The target is a short chain dehydrogenase from Gammaproteobacteria, possibly just one domain of it: MSVLITGSTDGIGLATAKQLVGQGVDVALHGRNPDKLDAALADVKGVSKGSTVTAFAADLSDLEQVASLAETVLYWTAAAPRGF

The starting design is an antibody Fv, numbered sequentially along each chain: VH: DVQLQESGPSLVKPSQTLSLTCSVTGDSVTSGSWSWIRKFPGNRLEYMGYVSLSGLTVYNPSLKSRISITRDTSKNQYYLDLNSVTTEDTATYYCANVFSEYWGQGTLVTVSA VL: DIVLTQSPATLSVTPGNSVSLSCRASQSVFEHLHWYQQKSHESPRLLIKAASQRASGIPSRFSGSGSGTDFTLSINSVETEDFGMYFCQQFNIFPFTFGGGTKLEIK

Structure prediction before any mutation:
């Protein structure tokens, strides 16, 4: 099972991501700021129990980035997730 | 297996529209998302844009006023139209799926008077 | 747009030796980076998916590593068929972008 969490660099989104990876759910993080997103990714990976964690930076006010984020997440979910 | 094949003119005059066809075999054009990529002289690659499986188009902002990507589900093809070309549009044009795992053979298009 | 800088521009190697090719991103692309090989008169061939996963049919002498901004393609014991161009591509943020390439040539 794979989930994208928009706005997951801090707050409720980050806490949700940590809870889901602790339950074995594969999680994609999202945020606009790549530095904050890198930090969040490291934090969430630290509590993962074998589930896949990745991140996508996107500005949701940019329609091309919104469309491509959706495409990229679908690509990620279709890949061989744990064989990276 | 999916195969992609570009077709179209090899020579286009400046100010005209460059029109290319990609024929898709081994999969339905509506079961994937499909892109156009070009390689300029000097080995610079540019991702031009794509059409999603639902028909949504996403274009590189550098080309947005000039580019159109469309598809024809009955022919299992998708298309590139690039308007108002200049000699700087001379490149090898490739069709590929959206994340570039499969590529066509490429077709050289020269823009010259 | 995210700029991918590949180095070196040209790498000369004797077959049997090992090499590493670098790709650096202007901002983090996490693991969302592909590596391609393109030989003369051919289309690009996917080698490495998502920084580290070998594509189907790719020999085990090819491996990828890195994440964030610093990525490496390693070729262990280069064979004569490996000479050609190598490109990285990020697919994290649209527009997707490619590196300028590294030419691998016989020494």
């Amino acid at each position: 099972m794979s989930v994208l969490i928009t706005g997951s660099t801090d707050g409720i989104g980050l806490a949700t991501a940590k809870q889901l990876v602790g339950q074995g759910v594969d999680v994609a993080l999202h945020g606009r700021n790549p530095d904050k997103l890198d930090a969040a990714l490291a934090d969430v990976k630290g509590v993962s129990k074998g589930s896949t964690v990745t991140a996508f930076a996107a500005d949701l006010s940019d329609l091309e980035q919104v469309a491509s984020l959706a495409e990229t997440v679908l690509y990620w979910t279709a890949a061989a997730p744990r064989g990276f | 297996d999916v195969q992609l094949q570009e077709s179209g003119p090899s020579l286009v005059k400046p100010s005209q529209t460059l029109s290319l066809t990609c024929s898709v075999t081994g999969d339905s054009v509506t079961s994937g998302s499909w892109s156009w990529i070009r390689k300029f002289p000097g080995n610079r690659l540019e991702y031009m844009g794509y059409v999603s499986l639902s028909g949504l188009t996403v274009y590189n902002p550098s080309l947005k006023s000039r580019i159109s990507i469309t598809r024809d589900t009955s022919k299992n093809q998708y298309y590139l139209d690039l308007n108002s070309v200049t000699t700087e549009d001379t490149a090898t044009y490739y069709c590929a799926n959206v994340f570039s795992e499969y590529w066509g053979q490429g077709t050289l298009v020269t823009v010259s008077a | 747009d995210i700029v991918l800088t590949q180095s070196p521009a040209t790498l000369s190697v004797t077959p049997g030796n090992s090499v590493s090719l670098s790709c650096r991103a202007s901002q983090s692309v996490f693991e969302h980076l592909h590596w391609y090989q393109q030989k003369s008169h051919e289309s690009p061939r996917l080698l490495i998916k998502a920084a580290s996963q070998r594509a189907s049919g790719i020999p085990s002498r090819f491996s990828g590593s890195g994440s964030g901004t610093d990525f490496t393609l390693s070729i262990n014991s280069v064979e004569t068929e490996d000479f050609g161009m190598y490109f990285c591509q990020q697919f994290n943020i649209f527009p997707f972008t490619f590196g300028g390439g590294t030419k691998l040539e016989i020494k």

The design straddles two target helices and a strand. Light-chain CDR-L1 lies against the helix bearing Leu37 and Asp38 and the strand around Thr54. CDR-L3 and the heavy-chain loops meet the helix running from Glu64 to Trp76. All structures and binding effects here are predictions from computer models, not measurements. Each trial alters the best design so far, called the reference.

What happens with light-chain Ser28→Asp, Phe30→Leu, His32→Thr and Asn92→Tyr?

The set is predicted to weaken binding greatly, leaving no reliable pose. In the reference, Ser28 hydrogen-bonds to target Asp38, Phe30 covers target Leu37 and Leu41, and His32 hydrogen-bonds to the strand. Aspartate might repel Asp38, but no single replacement can be blamed.

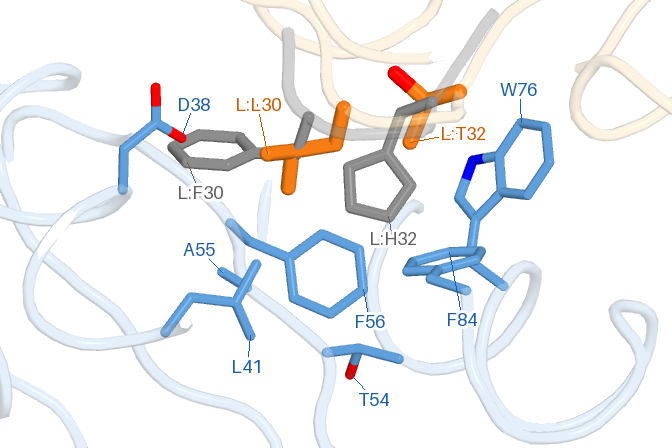
Light-chain Phe30→Leu and His32→Thr near target Asp38, Leu41 and Thr54, with old side chains gray, new ones orange and target residues blue. In every panel, a dashed line is a polar contact in that particular model; the description keeps to bonds found in a majority of the models.

How about light-chain Phe30→Met, Glu31→Tyr, His34→Val and Gln53→Tyr?

These too are predicted to weaken binding sharply, and the model finds no convincing placement. Besides removing the Phe30 ring, they replace the side chains that hydrogen-bond to target Thr54 (Glu31) and Tyr75 (His34).

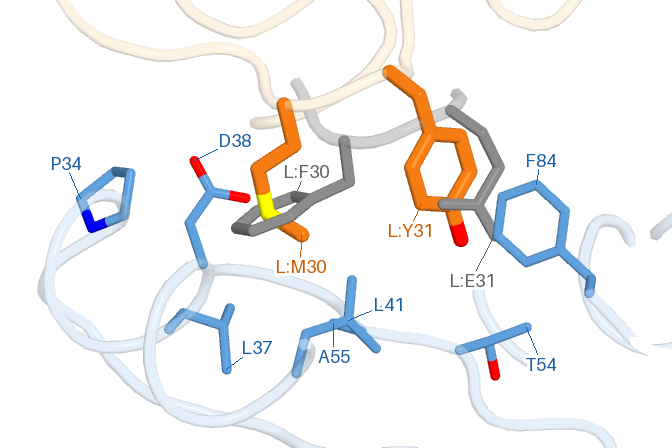
Light-chain Phe30→Met and Glu31→Tyr near target Leu37, Leu41 and Thr54.

What does light-chain Phe94→Trp do?

It is predicted to strengthen binding and becomes the reference. Phenylalanine rested on target Glu64 and Ser68. Tryptophan keeps the Ser68 contact, while the backbone of heavy-chain Tyr59 gains a hydrogen bond to Glu64. The larger ring may seat the antibody better along this helix.

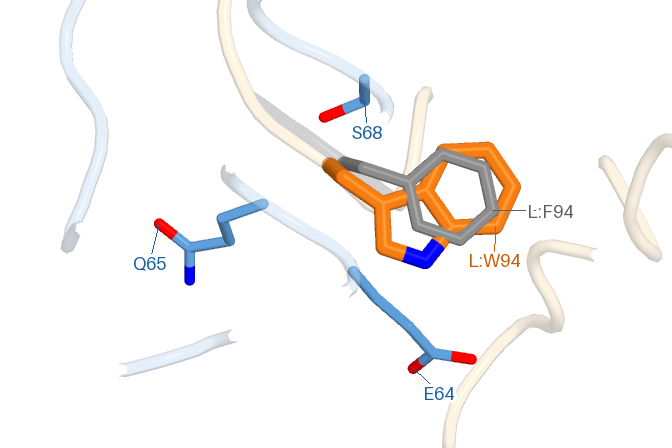
Light-chain Phe94→Trp beside target Glu64, Gln65 and Ser68.

And light-chain Trp94→Asn?

The small polar side chain is predicted to weaken binding. It leaves target Ser68 and only grazes Glu64, and the heavy-chain Tyr59 bond disappears. A new salt bridge from light-chain Glu31 to target Lys45 apparently cannot make up for the ring.

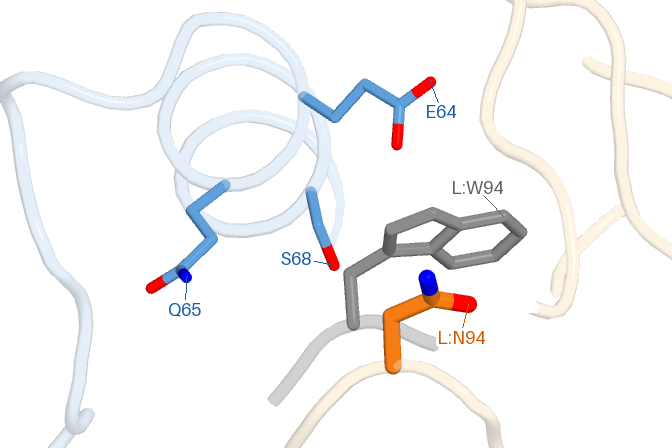
Light-chain Trp94→Asn beside target Glu64, Gln65 and Ser68.

What comes of heavy-chain Val58→Thr with light-chain Ser28→Leu, Phe91→Tyr and Ile93→Leu?

Together they are predicted to strengthen binding, and all are carried forward. Leu28 trades a hydrogen bond to target Asp38 for packing against Pro34 and Asp38. Thr58 stays on target Glu64, Tyr91 stays on Thr72 and Tyr75, and Leu93 keeps Gln65 but leaves Ala57. Light-chain Trp94 now reaches Glu64 too. The credit belongs to the group.

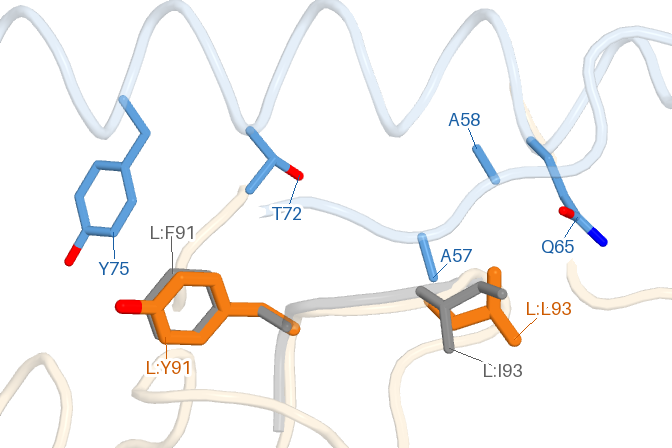
Light-chain Ile93→Leu and Phe91→Tyr near target Gln65, Thr72 and Tyr75.

How does light-chain Tyr91→Leu fare?

It is predicted to weaken binding. Leucine leaves target Thr72 and Tyr75 for Trp76, which it packs against and hydrogen-bonds through the backbone. Meanwhile, light-chain Glu31 and His32 lose bonds to target Thr54 and Ala55, suggesting that the ring helps keep the light chain aligned with the strand.

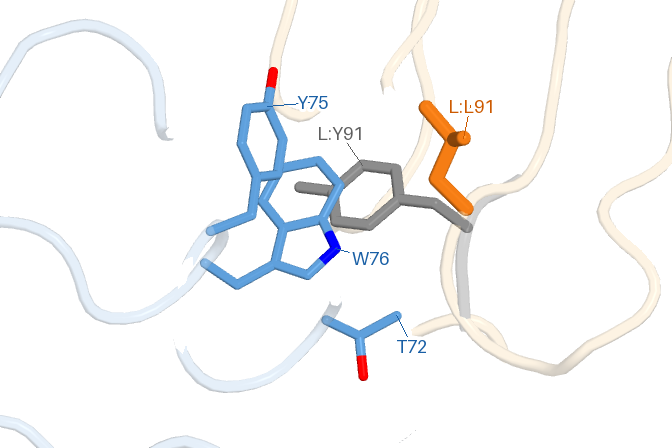
Light-chain Tyr91→Leu near target Thr72, Tyr75 and Trp76.

What about heavy-chain Tyr50→Leu?

This replacement is also predicted to weaken binding. Tyrosine lies against target Glu71, whereas leucine hardly reaches it. A long, flat ring probably covers the glutamate's carbon stem better than a shorter branched side chain.

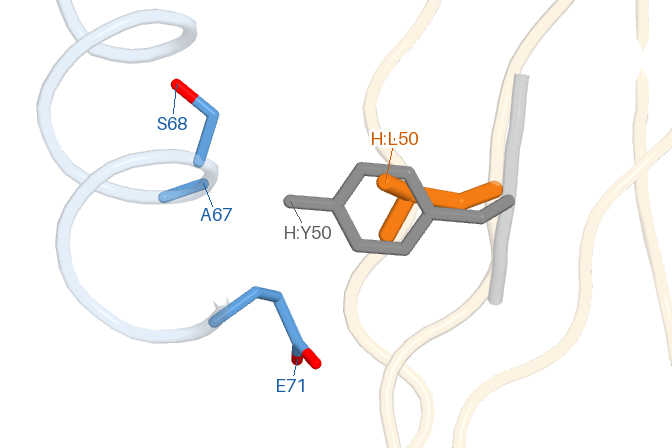
Heavy-chain Tyr50→Leu near target Ala67, Ser68 and Glu71.

What follows from heavy-chain Phe99→Met with light-chain Leu28→Ser, Ser52→Thr and Tyr91→Phe?

The combination is predicted to weaken binding. Met99 and Phe91 keep their predecessors' partners, and Thr52 stays clear of the target. Ser28 regains its bond to target Asp38 but gives up Pro34, and light-chain His34 loses its bond to target Tyr75. With contacts gained elsewhere, the cause is unclear.

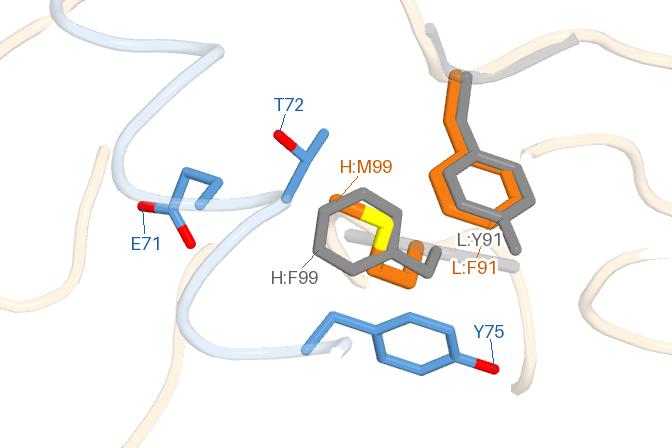
Heavy-chain Phe99→Met and light-chain Tyr91→Phe near target Glu71, Thr72 and Tyr75.

Where do light-chain Phe30→Tyr and Leu93→Phe lead?

The pair is predicted to weaken binding. Phe93 adds target Ala57 and Ala58 to its Gln65 contact, but Tyr30 loses Asp38, and light-chain Leu28 slips off target Pro34. Losses on that helix may outweigh the gains near the strand.

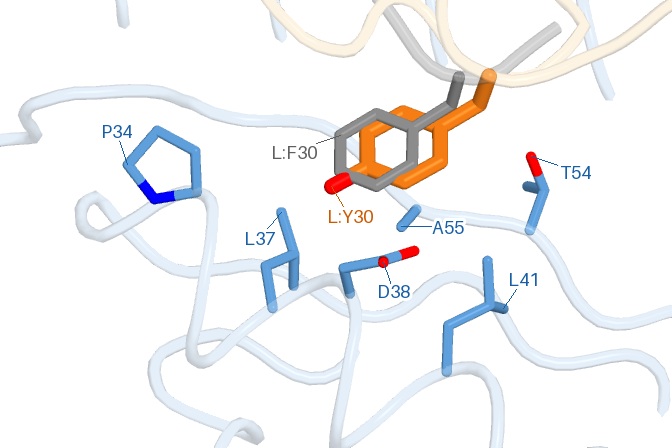
Light-chain Phe30→Tyr near target Leu37, Asp38 and Leu41.

What is the effect of heavy-chain Tyr50→Thr and Ser52→Phe with light-chain Leu28→Val and Tyr91→Ala?

They are predicted to weaken binding, and the pose shifts. Thr50 moves from target Glu71 to hydrogen-bond with Tyr75, while Phe52 settles on Leu74, Tyr75 and Ala78. Val28 keeps only target Pro34, and Ala91 makes little contact. Heavy-chain Ser33 and Phe99 both release Glu71, a loss the new contacts seem not to repay.

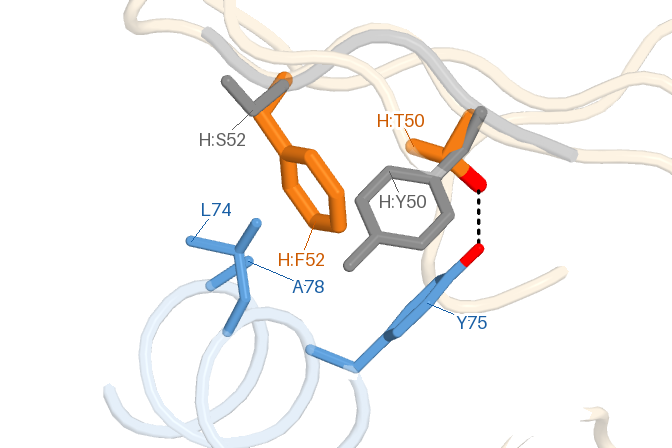
Heavy-chain Tyr50→Thr and Ser52→Phe near target Leu74, Tyr75 and Ala78, with the old binder laid onto the new pose.

How do heavy-chain Ser33→Gly and Tyr50→Leu work with light-chain Glu31→Met and Leu93→Ile?

They are predicted to weaken binding severely, and no dependable pose emerges. Leu50 was already unfavorable alone. Here the polar groups through which Ser33 bonds to target Glu71 and Glu31 to target Thr54 also vanish, which may compound the loss.

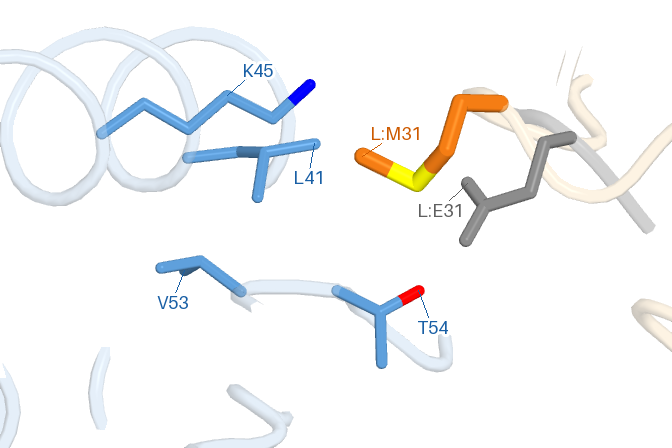
Light-chain Glu31→Met near target Leu41, Lys45 and Thr54.

What about heavy-chain Val98→Arg with light-chain His32→Ile, Tyr91→Gln and Asn92→Phe?

This group is predicted to weaken binding greatly, again without a trustworthy pose. Isoleucine's side chain cannot reproduce the hydrogen bonds from His32 to target Thr54 and the Ala55 backbone, and glutamine lacks the ring that met Thr72 and Tyr75. The individual effects remain unknown.

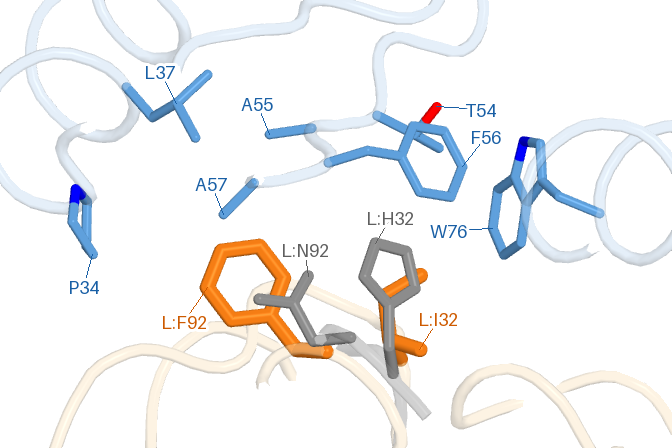
Light-chain His32→Ile and Asn92→Phe near target Thr54, Ala55, Phe56 and Ala57.

What do heavy-chain Tyr50→Asp and Thr58→Pro do alongside light-chain Gln27→Ser and Tyr91→Lys?

They are predicted to weaken binding by a wide margin. Asp50 puts a negative charge beside target Glu71, probably repelling it. Pro58 moves from target Glu64 to Ala67, Lys91 only brushes Thr72, and position 27 still has no lasting contact. Heavy-chain Phe99 also loses target Glu71 and Thr72, and heavy-chain Glu101 its bond to Tyr75.

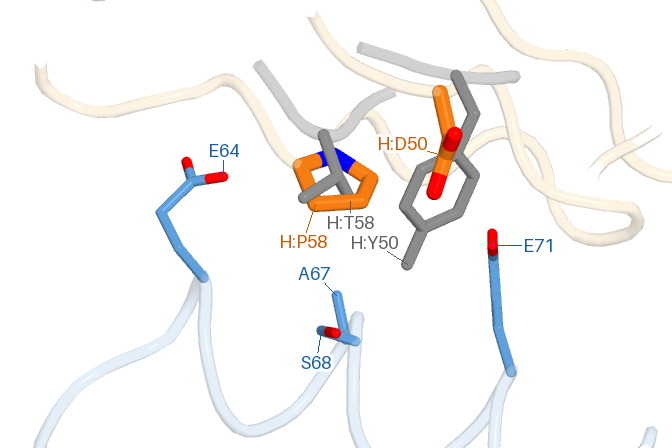
Heavy-chain Tyr50→Asp and Thr58→Pro near target Glu64, Ala67 and Glu71.

How do light-chain Phe30→Trp and Asn92→Ser fare?

These are predicted to strengthen binding, giving a new reference. Trp30 keeps target Leu37, Asp38, Leu41 and Ala55, extends to Pro34, Phe56 and Ala57, and hydrogen-bonds to Asp38, presumably through its ring NH. Ser92, like the asparagine, only skims the strand. The contacts point to tryptophan bridging helix and strand, though it is not tested alone.

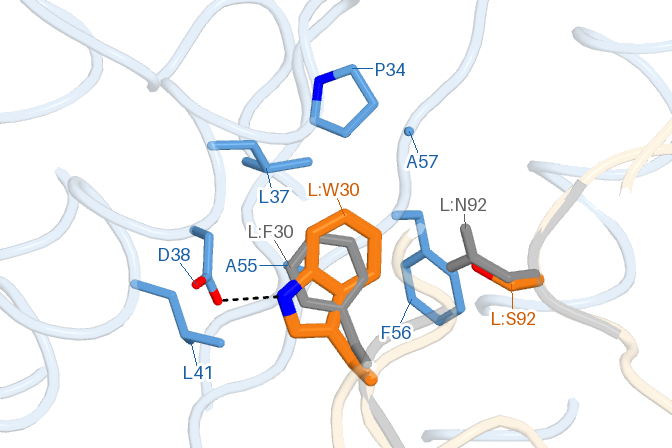
Light-chain Phe30→Trp and Asn92→Ser near target Pro34, Leu37, Asp38, Phe56 and Ala57.

What does heavy-chain Ser31→Met do?

It is predicted to leave binding about the same, so the reference stands. Neither side chain makes lasting contact with the target, which probably explains the indifference.

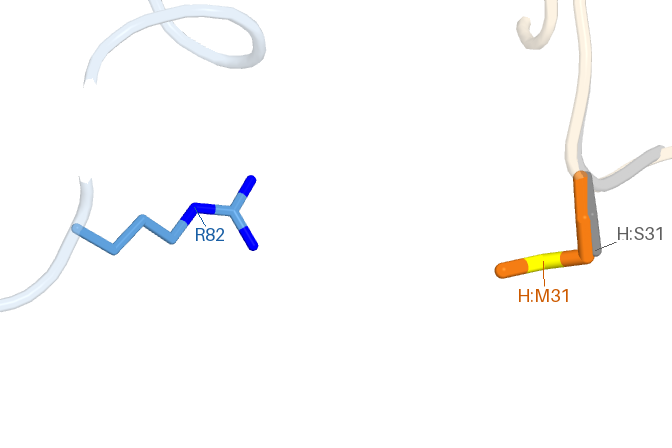
Heavy-chain Ser31→Met, shown with target Arg82.

And heavy-chain Tyr50→Val with light-chain Tyr91→Ala?

Removing both rings is predicted to weaken binding substantially. Val50 scarcely meets target Glu71, and Ala91 keeps Tyr75 but loses Thr72. Heavy-chain Val98 and Phe99 also leave Glu71, and heavy-chain Thr58 leaves Glu64, suggesting that the rings support their neighbors' fit.

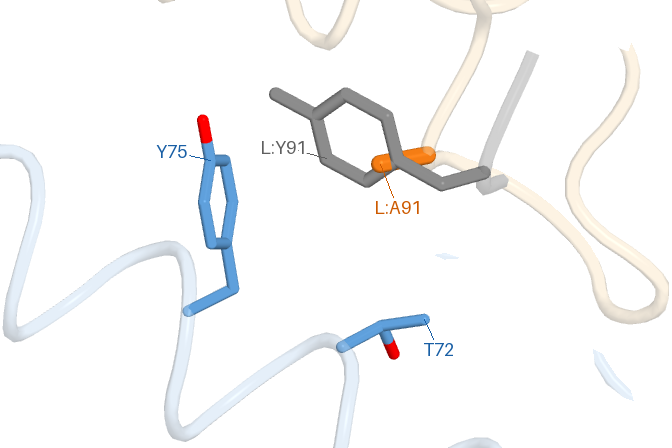
Light-chain Tyr91→Ala near target Thr72 and Tyr75.

What results from heavy-chain Gly32→Thr and Leu56→Gly with light-chain Ser92→Tyr and Trp94→Leu?

The set is predicted to weaken binding markedly, with no credible pose. Only Trp94 had substantial contacts, with target Glu64 and Ser68. Losing its ring may matter, as may crowding at position 92, but these effects cannot be separated.

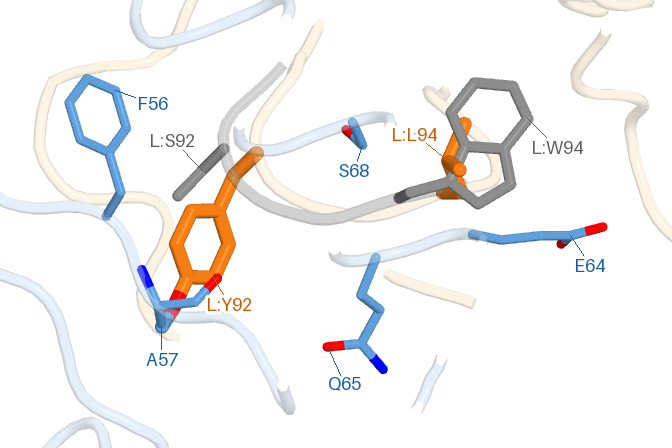
Light-chain Trp94→Leu and Ser92→Tyr near target Phe56, Ala57, Glu64 and Ser68.

The best design overall carries heavy-chain Val58→Thr and light-chain Ser28→Leu, Phe30→Trp, Phe91→Tyr, Asn92→Ser, Ile93→Leu and Phe94→Trp. It has a confidently modeled interface and is predicted to bind far more strongly than the start: VH: DVQLQESGPSLVKPSQTLSLTCSVTGDSVTSGSWSWIRKFPGNRLEYMGYVSLSGLTTYNPSLKSRISITRDTSKNQYYLDLNSVTTEDTATYYCANVFSEYWGQGTLVTVSA VL: DIVLTQSPATLSVTPGNSVSLSCRASQLVWEHLHWYQQKSHESPRLLIKAASQRASGIPSRFSGSGSGTDFTLSINSVETEDFGMYFCQQYSLWPFTFGGGTKLEIK

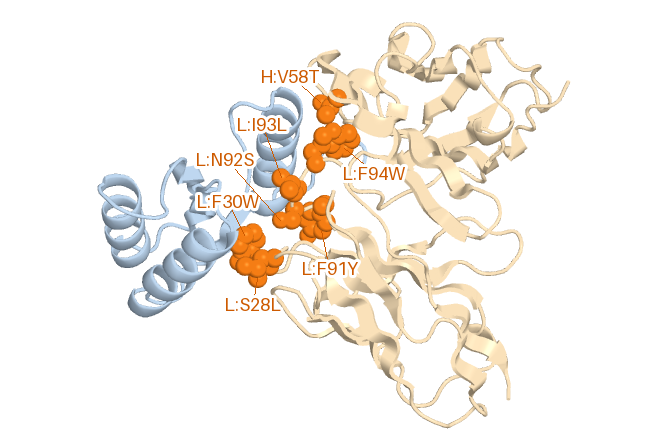
The whole final complex, with the target pale blue, the binder pale orange and side chains that differ from the start as orange spheres.

Against this target, the predictions favor large aromatic side chains: light-chain Trp30 between the Asp38 helix and the strand, light-chain Trp94 on Glu64 and Ser68, light-chain Tyr91 on Thr72 and Tyr75, and heavy-chain Tyr50 on Glu71. Single replacements support the rings at 50, 91 and 94, while Trp30 is supported only as part of a pair. Heavy-chain Phe99 and light-chain Leu28 add further packing.

The favored designs also keep their hydrogen bonds: light-chain Glu31 and His32 to the target strand, heavy-chain Ser33 to target Glu71, and light-chain His34 and heavy-chain Glu101 to target Tyr75. The predictions argue against shrinking the rings and, on evidence from combined replacements only, against removing these polar groups, adding bulk at light-chain position 92, or placing acidic side chains beside target Asp38 or Glu71.